Fitting a minibinder to a DUF424 domain-containing protein

A surface that mixes exposed hydrophobic side chains with open strand edges and charged groups poses a problem: a partner must cover the greasy parts while satisfying the polar ones, which give up water when buried. Such a surface was the site here, on a DUF424 domain-containing protein from a Candidatus Bathyarchaeota archaeon. All structures and verdicts on binding were predictions, untested by experiment.

The target sequence: MPVVPNRPLGRFRHGRGRGGMAKQEGARREEGLRGFVYINIMTSGLNTIVSICDEELLGRTLREGKLEFRVSEPFYGGQLVDVDTALRIAAEYSVVNMVGKRVVSRAIELGMVHKAAVMYIEGVPHAMILRTWI

The starting 67-residue minibinder: DEFPEYILLPAFQQMIAGGASKVEKLSEEDKISTWRVTDKDGKVYIIKFYEDENGDLQLISIRQVEQ

Structure prediction before any mutation:
Amino acid sequence: MPVVPNRPLGRFRHGRGRGGMAKQEGARREEGLRGFVYINIMTSGLNTIVSICDEELLGRTLREGKLEFRVSEPFYGGQLVDVDTALRIAAEYSVVNMVGKRVVSRAIELGMVHKAAVMYIEGVPHAMILRTWI
Amino acid sequence: DEFPEYILLPAFQQMIAGGASKVEKLSEEDKISTWRVTDKDGKVYIIKFYEDENGDLQLISIRQVEQ
Repeated sequence: MPVVPNRPLGRFRHGRGRGGMAKQEGARREEGLRGFVYINIMTSGLNTIVSICDEELLGRTLREGKLEFRVSEPFYGGQLVDVDTALRIAAEYSVVNMVGKRVVSRAIELGMVHKAAVMYIEGVPHAMILRTWI
Repeated sequence: DEFPEYILLPAFQQMIAGGASKVEKLSEEDKISTWRVTDKDGKVYIIKFYEDENGDLQLISIRQVEQ
């Protein structure tokens, strides 16, 4: 597949300007304004794997130079839920993949993911947790 | 020989789903462990994890090495 620009996530303005402070934005989180994610639970071979991606990322290809990471629908396409529901479900499984600023940022806030264990692809964070190594 | 780590992320995800033929912890230093993992096709990877206080492994990096 040729390198084709997707809609880069960084084209938004930064919330309310440059601050990045979330206290005012936090007033909207109780109404599901934290956003939505897809969660997919797959049993393959020896493992059950939970894959989560921010709603807007499903089906996109993230690129860095000539390299590609596809947020593929067979892997990440599942039920659309709020971010906290997805992470609550994910906490019950031993292999968790997540991609997107929304889900990864929340996982860090909840202590599920350490920020040093985040990979960035086209500026989009990706995290993977293995609670049992097979 | 080495590939950028995120190009290998889909291959690693598939290996986790299908299982590995061999898994060896090589070292651990400052909560970062290094592992050598052989998939069922015989491909060998060096993987680094952050080991958190609950014993969970969080992926830091992956590279493929020649065998």

The binder met the target through an N-terminal loop, a helix and a sheet, whose fourth strand paired with the target's backbone at Met128 and Leu130. A script chose the mutations, all in the binder. Each mutant was built from and compared with the parent sequence, meaning the best design up to that point.

The first mutant changed Val37 to Thr and Gln58 to Ile. Val37, in the second strand, lay against the target's Trp133, while Gln58, in the fourth, touched target Val113 and hydrogen-bonded to the backbone of Met112 and His114. The modelled interface deteriorated sharply, and no reliable binding geometry emerged. Isoleucine cannot make side-chain hydrogen bonds, and threonine brings a hydroxyl to a hydrophobic contact, so either could have been responsible.

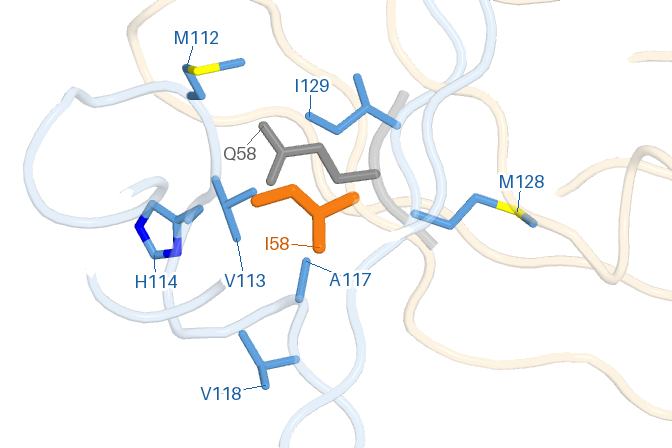
Gln58 to Ile, overlaid on the earlier pose near target Met112, Val113 and His114, with the old side chain gray, the new one orange and target residues blue. In every panel, a dashed line is a polar contact in that particular model; the discussion ignores those that don't recur across predictions.

Tyr6 to Met was paired with Ile16 to Phe. The loop tyrosine touched the target's Glu64, Leu67 and Ile121, and the helix isoleucine sat among its Val95, Leu130 and Trp133. This mutant came out behind in the prediction, with its placement uncertain. Both replacements were hydrophobic, which suggested that shape also mattered.

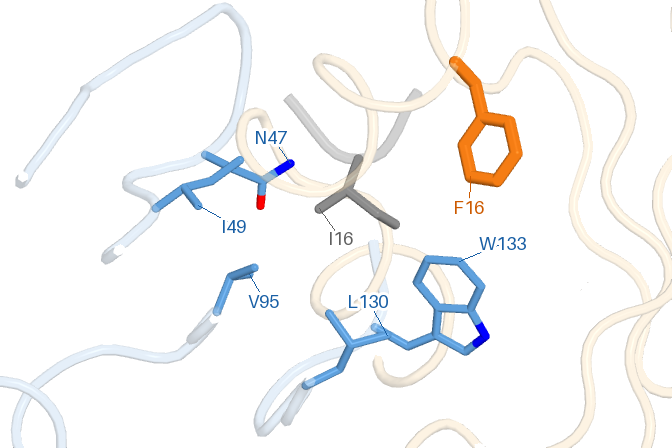
Ile16 to Phe, overlaid on the earlier pose beside target Val95, Leu130 and Trp133.

Next came Phe12 to Val and Ser61 to Trp. From the helix, Phe12 reached the target's Met128, Leu130 and Trp133; Ser61, in the fourth strand, only grazed target Met119. The modelled interface deteriorated and could not be located with confidence. Valine may have left a cavity, or tryptophan may have crowded its neighbours.

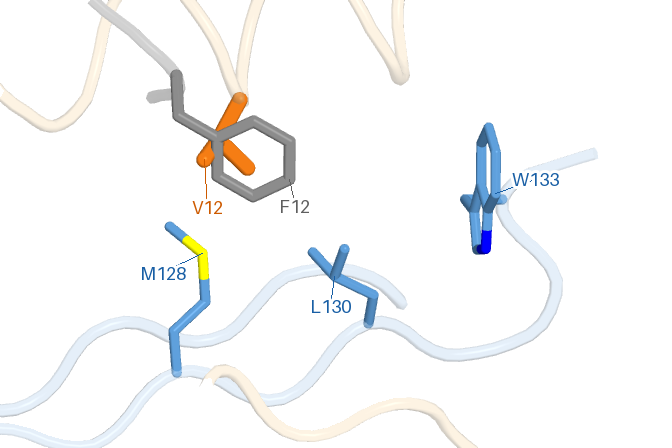
Phe12 to Val, with target Met128, Leu130 and Trp133.

Another mutant combined Gln14 to Lys with Asp56 to Asn. Gln14, on the helix, had no lasting contact with the target, whereas Asp56, in the fourth strand, formed a salt bridge with its Arg131. The prediction was essentially unchanged, and the parent sequence was kept. Lys14 made no lasting contact either, and Asn56 lay against target Ile129 and Arg131. The salt bridge seemed dispensable, at least with a replacement of similar shape.

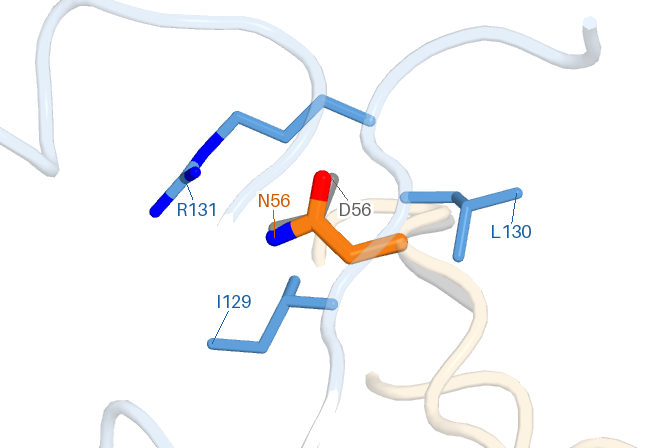
Asp56 to Asn, with target Ile129 and Arg131.

Phe49 to Leu was then tried with Asp56 to Glu. Phe49, in the third strand, rested on the target's Leu130 and Trp133, and Asp56 paired with its Arg131. The mutant fell behind in the prediction and had no dependable pose. Although the charge was preserved, glutamate's extra length or the loss of the aromatic ring may have spoiled the fit.

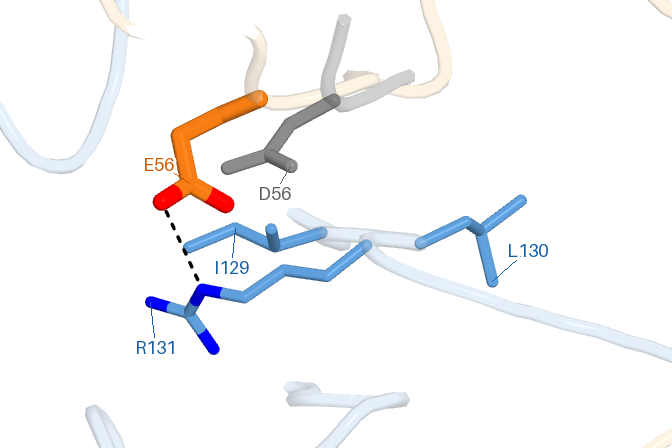
Asp56 to Glu, with target Ile129, Leu130 and Arg131.

Ile47 to Glu and Phe49 to Asp both altered the third strand. Ile47 made no persistent target contact, while Phe49 covered target Leu130 and Trp133. The modelled interface deteriorated severely, leaving the binder's position unresolved. Carboxylates are costly to bury, and these may have disturbed both the hydrophobic contact and the binder's own core.

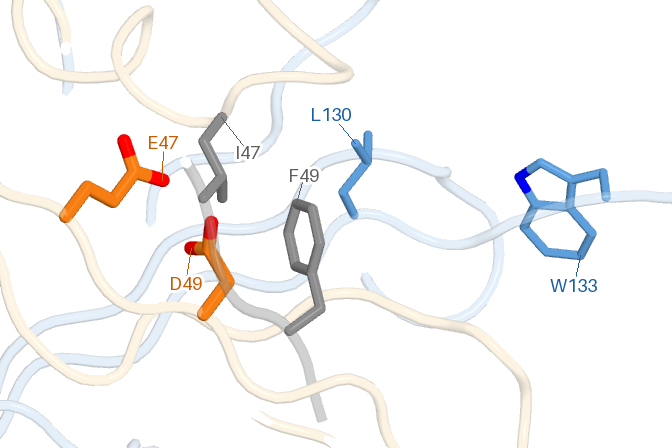
Phe49 to Asp and Ile47 to Glu, with target Leu130 and Trp133.

Leu9 to Met was combined with Asp56 to Ser. Leu9, early in the helix, nestled against the target's Phe69 and His126, and Asp56 bridged to its Arg131. In the prediction this mutant came out behind. Met9 only brushed target Phe69, His126 and Met128, Ser56 touched Arg131 without a salt bridge, and the binder's Phe49 lost contact with target Trp133. Looser packing was a plausible cause.

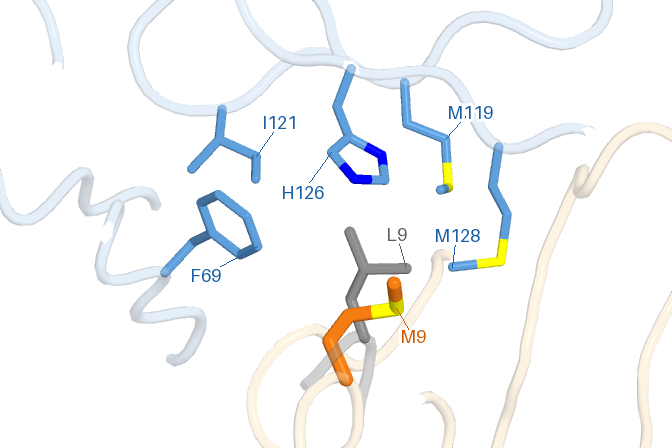
Leu9 to Met, with target Phe69, His126 and Met128.

Leu9 to Met appeared again, now with Glu5 to Lys. Glu5, in the loop, leaned on target Met119, and Leu9 on target Phe69 and His126. The result was far behind in the prediction, with no trustworthy arrangement of the chains. The recurring methionine cast suspicion on losing leucine's branched shape, though the charge reversal may have added to the damage.

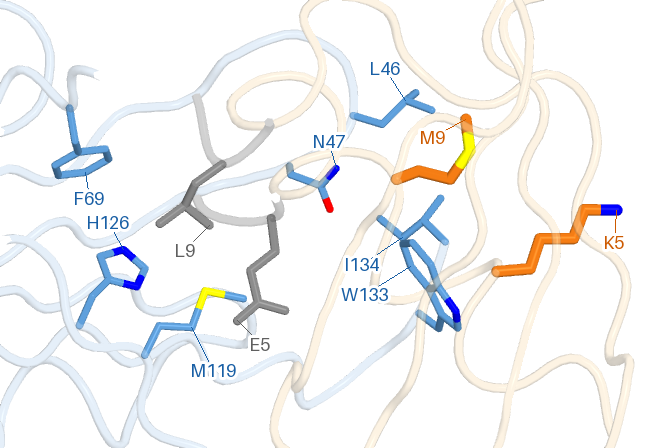
Leu9 to Met and Glu5 to Lys, overlaid on the earlier pose near target Phe69, Met119 and His126.

Pro10 to Glu and Gly18 to Gln changed opposite ends of the helix. Pro10 had only skimmed the target's Phe69, and Gly18 its Ser44. The modelled interface improved, and this mutant became the parent sequence. Glu10 lay against target Phe69, hydrogen-bonded to the backbone of Arg70 and formed a salt bridge with that arginine, while Gln18 found no steady partner. The new polar contacts offered a likely explanation, although replacing glycine could also have steadied the helix.

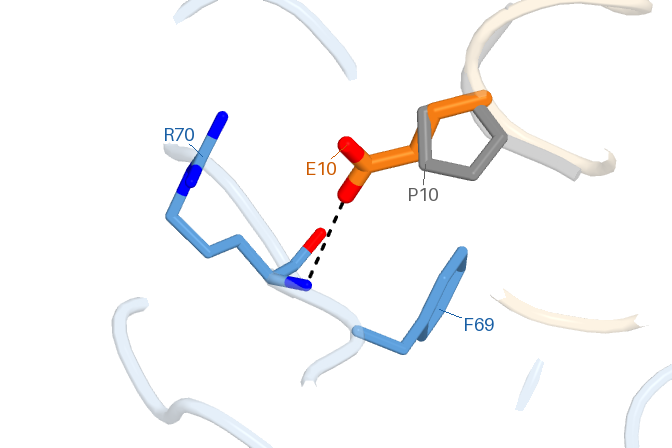
Pro10 to Glu, with target Phe69 and Arg70.

Leu9 to Lys was tested with Ile16 to Gly. Leu9 contacted the target's Phe69 and His126, and Ile16 its Val95 and Trp133. The mutant came out far behind in the prediction, without a credible docking position. A charge at one hydrophobic contact and a missing side chain at the other probably left the helix poorly anchored.

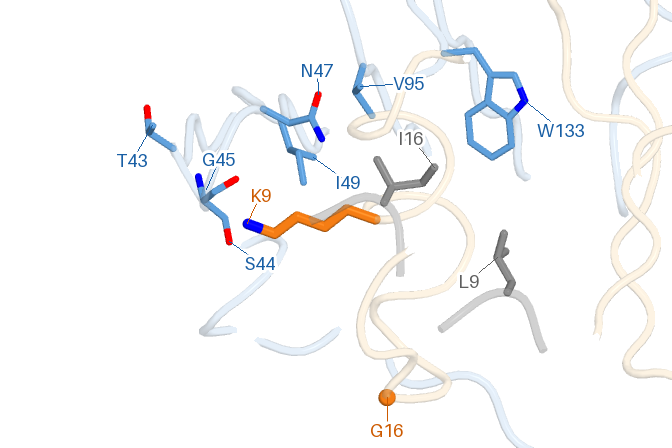
Ile16 to Gly and Leu9 to Lys, overlaid on the earlier pose, with target residues including Val95 and Trp133.

The next mutations were Tyr6 to His and Asp56 to Arg. Tyr6 touched the target's Glu64, Leu67 and Ile121, and Asp56 still paired with its Arg131. Here the modelled interface deteriorated. His6 kept the same neighbours, while Arg56 lay against target Ile129 and Arg131, so repulsion between the arginines may have contributed.

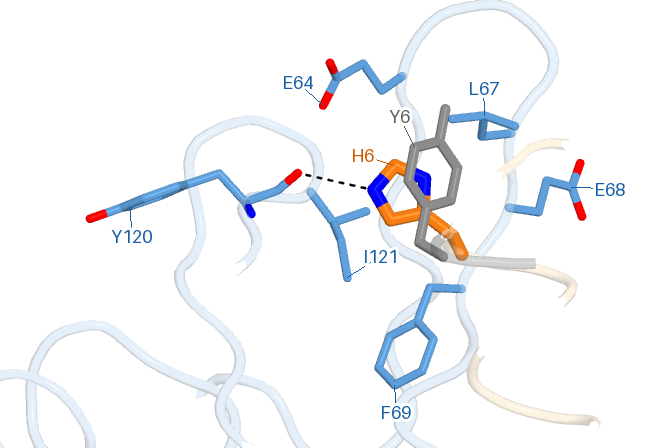
Tyr6 to His, with target Glu64, Leu67 and Ile121.

Ala17 to Thr accompanied Asp56 to Leu. Ala17, on the helix, lightly touched the target's Ser44 and Ile49, and Asp56 held the salt bridge to its Arg131. The pair came out behind in the prediction. Thr17 met target Ile49 and hydrogen-bonded through its backbone to Ser44, and Leu56 touched target Ile129 and Arg131. The contacts gave no clear cause, but threonine suits a helix less well than alanine, and leucine offers arginine no polar partner.

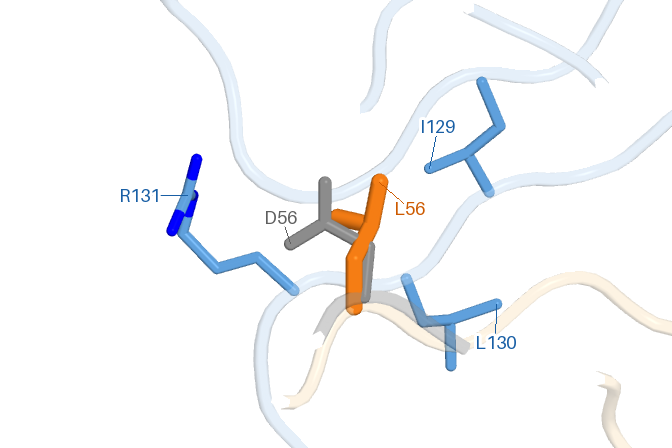
Asp56 to Leu, with target Ile129 and Arg131.

Leu9 to Ser and Phe12 to Tyr followed. Leu9 sat against the target's Phe69 and His126, and Phe12 against its Met128 and Trp133. There was a large deterioration in the modelled interface, and no convincing pose. Both mutations put hydroxyl groups into hydrophobic surroundings, and serine also removed bulk that the contact probably needed.

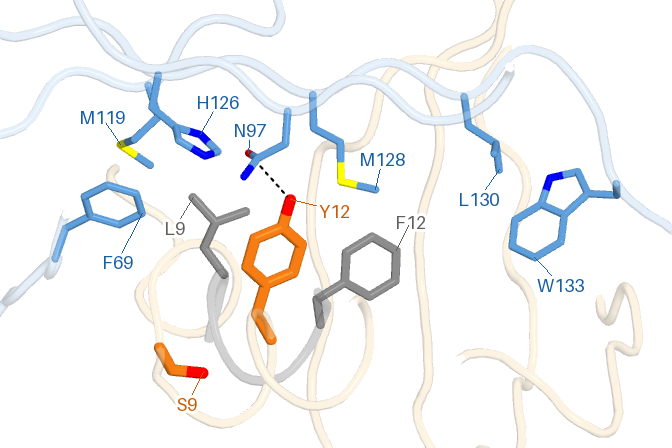
Phe12 to Tyr and Leu9 to Ser, with target Phe69, His126, Met128 and Trp133.

Pro4 to Ile was paired with Gln13 to Thr. The loop proline touched target Leu67; Gln13, in mid-helix, contacted target Phe75, Asn97 and Met128 and hydrogen-bonded to Asn97. The prediction placed this mutant behind. Ile4 had no lasting contact, and Thr13 touched target Ile49 and Phe75 but no longer Asn97 or Met128. The binder's Glu10 also lost its contact with target Phe69 and its hydrogen bond to the Arg70 backbone. Threonine was perhaps too small for this space.

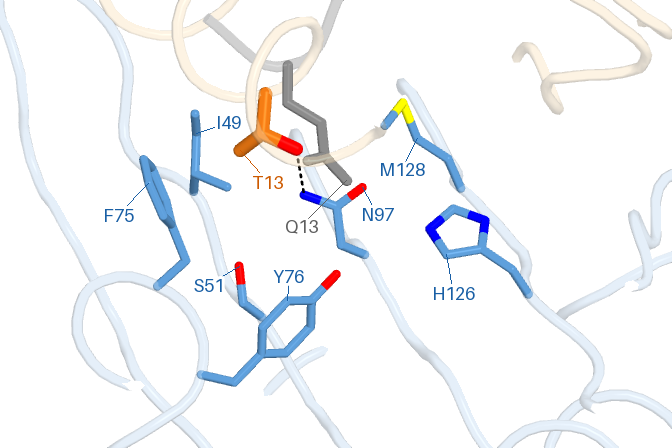
Gln13 to Thr, with target Ile49, Phe75, Asn97 and Met128.

Leu8 to Asp came with Gln13 to Ile. Leu8, just before the helix, had no steady target partner, while Gln13 lay among the target's Phe75, Asn97 and Met128. The mutant came out ahead in the prediction and became the parent sequence. Asp8 formed a salt bridge with target Arg70, and Ile13 retained glutamine's neighbours and added target Ile49, despite losing the hydrogen bond to Asn97.

The loop also shifted. The binder's Tyr6 left target Glu64, Leu67 and Ile121 for Lys66, and its Ile7 made backbone hydrogen bonds with target Lys66 and Glu68. Charge pairing, hydrophobic filling and backbone pairing could all have helped.

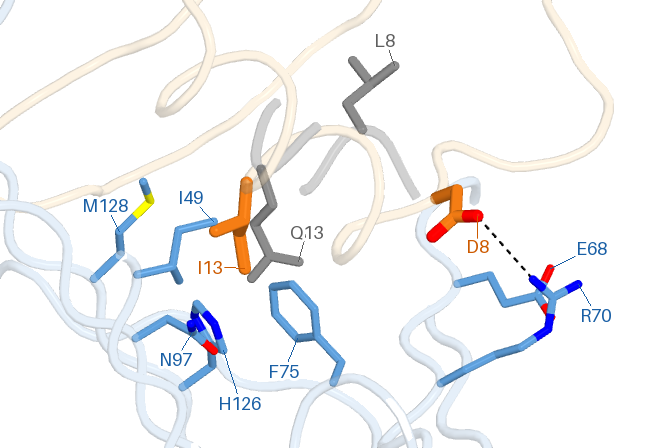
Gln13 to Ile and Leu8 to Asp, with target Ile49, Arg70, Phe75, Asn97 and Met128.

Tyr6 to Thr was then combined with Glu10 to Gln. By now Tyr6 rested on the target's Lys66 and Glu68, and Glu10 touched its Phe75 and hydrogen-bonded to Ser72. The modelled interface improved, and both mutations passed into the parent sequence. Thr6 only grazed tyrosine's former partners, and Gln10 kept glutamate's contacts. Elsewhere, contact with target Leu130 was gained by the binder's Phe49 and lost by its Leu57, and Ile13 left target Ile49. These changes did not readily explain the gain, though with Asp8 serving the arginine, a charge at position 10 may have become unnecessary.

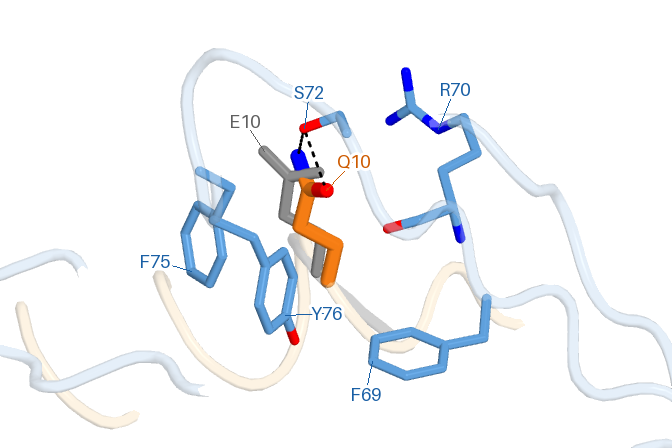
Glu10 to Gln, with target Arg70, Ser72 and Phe75.

Ala17 to Trp was tried with Ser21 to Phe. Ala17 now fitted against the target's Ile49 and Val95, its backbone hydrogen-bonded to Asn47; Ser21, in the first strand, had no stable contact. This mutant finished behind in the prediction. Trp17 spread over the target's Met42 to Ser44, Asn47 to Ile49 and Phe75, and Phe21 reached target Trp133. However, the binder's Gln18 lost a hydrogen bond it had acquired with target Ser44. The added bulk may have displaced the end of the helix.

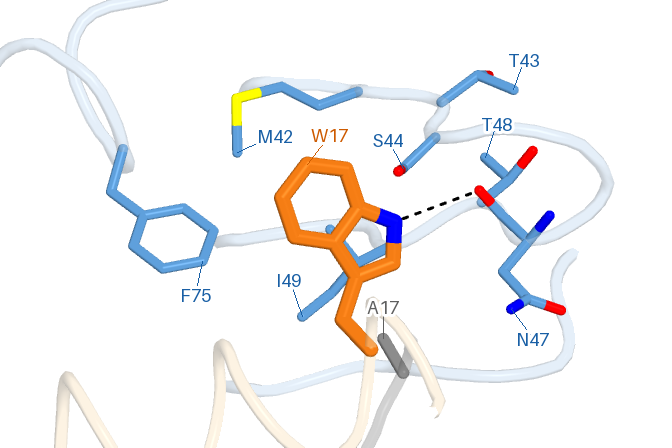
Ala17 to Trp, with target Met42, Ser44, Asn47, Ile49 and Phe75.

Ile7 to Val was also paired with Ala17 to Trp. Ile7 touched target Leu67 and paired with the backbone of Lys66 and Glu68, while Ala17 met target Asn47, Ile49 and Val95. The modelled interface deteriorated. Val7 preserved isoleucine's contacts, Trp17 again spread widely, and Gln18 again lost target Ser44. The binder's Asp8 also came near the like-charged target Glu68. The repeated pattern pointed to tryptophan as a poor fit, without isolating it.

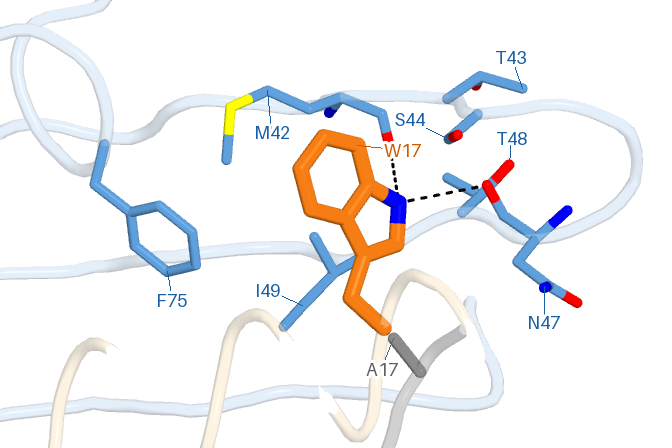
Ala17 to Trp, with target Thr43, Ser44, Asn47, Thr48 and Ile49.

Glu2 to Gln and Ile7 to Met both lay in the loop. Glu2 had no persistent contact, and Ile7 touched target Leu67 while bonding to the backbone of Lys66 and Glu68. The mutant came out behind in the prediction. Gln2 brushed target Lys66 and Met7 still touched Leu67, but the backbone pairing disappeared, as did the salt bridge from Asp8 to target Arg70. A β-branched residue at position 7 may have helped hold the loop extended.

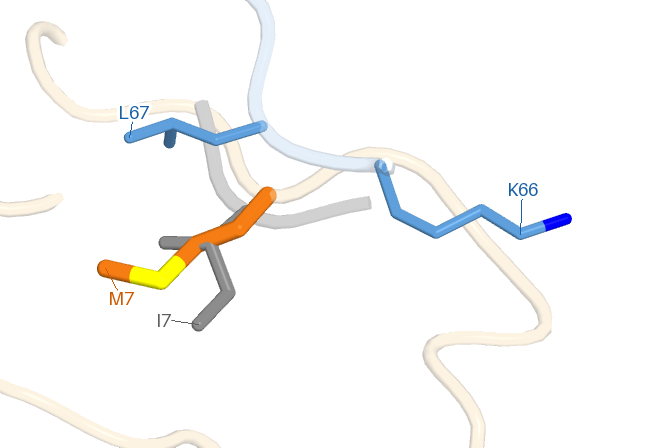
Ile7 to Met, with target Lys66 and Leu67.

The best design was therefore the parent sequence carrying Tyr6 to Thr, Leu8 to Asp, Pro10 to Gln, Gln13 to Ile and Gly18 to Gln. It came out far ahead of the start in the prediction, with a confidently modelled interface.

The final sequence: DEFPETIDLQAFIQMIAQGASKVEKLSEEDKISTWRVTDKDGKVYIIKFYEDENGDLQLISIRQVEQ

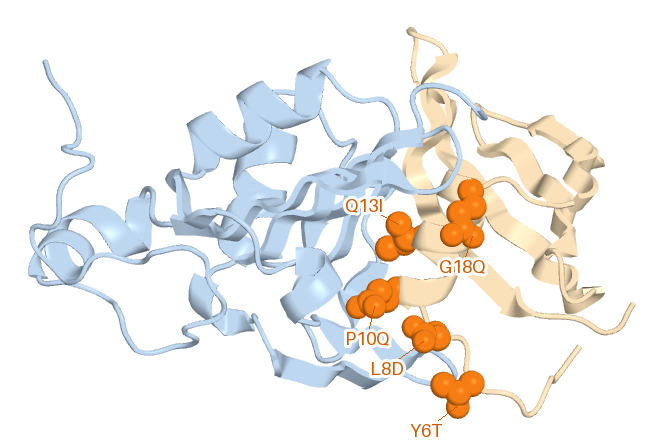
The whole final complex, with the target pale blue, the binder pale orange and side chains that differ from the start as orange spheres.

Because mutations came in pairs, preferences at single positions remained inferences. The predictions favored a hydrophobic centre: binder Leu9 against target Phe69, Met119 and His126, Ile13 against target Phe75 and Met128, and Ile16, Val37 and Phe49 on the target patch around Leu130 and Trp133. They also favored keeping Phe12, although it made no steady target contact in the final model. Backbone pairing flanked this centre, from β-branched Ile7 to target Lys66 and Glu68, and from Leu57 and Leu59 to target Leu130 and Met128.

At the rim, the predictions favored matched polar groups: Asp8 for target Arg70, Gln10 for target Ser72, Gln18 for target Ser44, Gln58 for the target backbone at Met112 and His114, and Asp or Asn at position 56 for target Arg131. They argued against charges or hydroxyls in the hydrophobic centre, shrinking its side chains, methionine at positions 7 and 9, and enlarging Ala17, even when a bigger residue touched more of the target.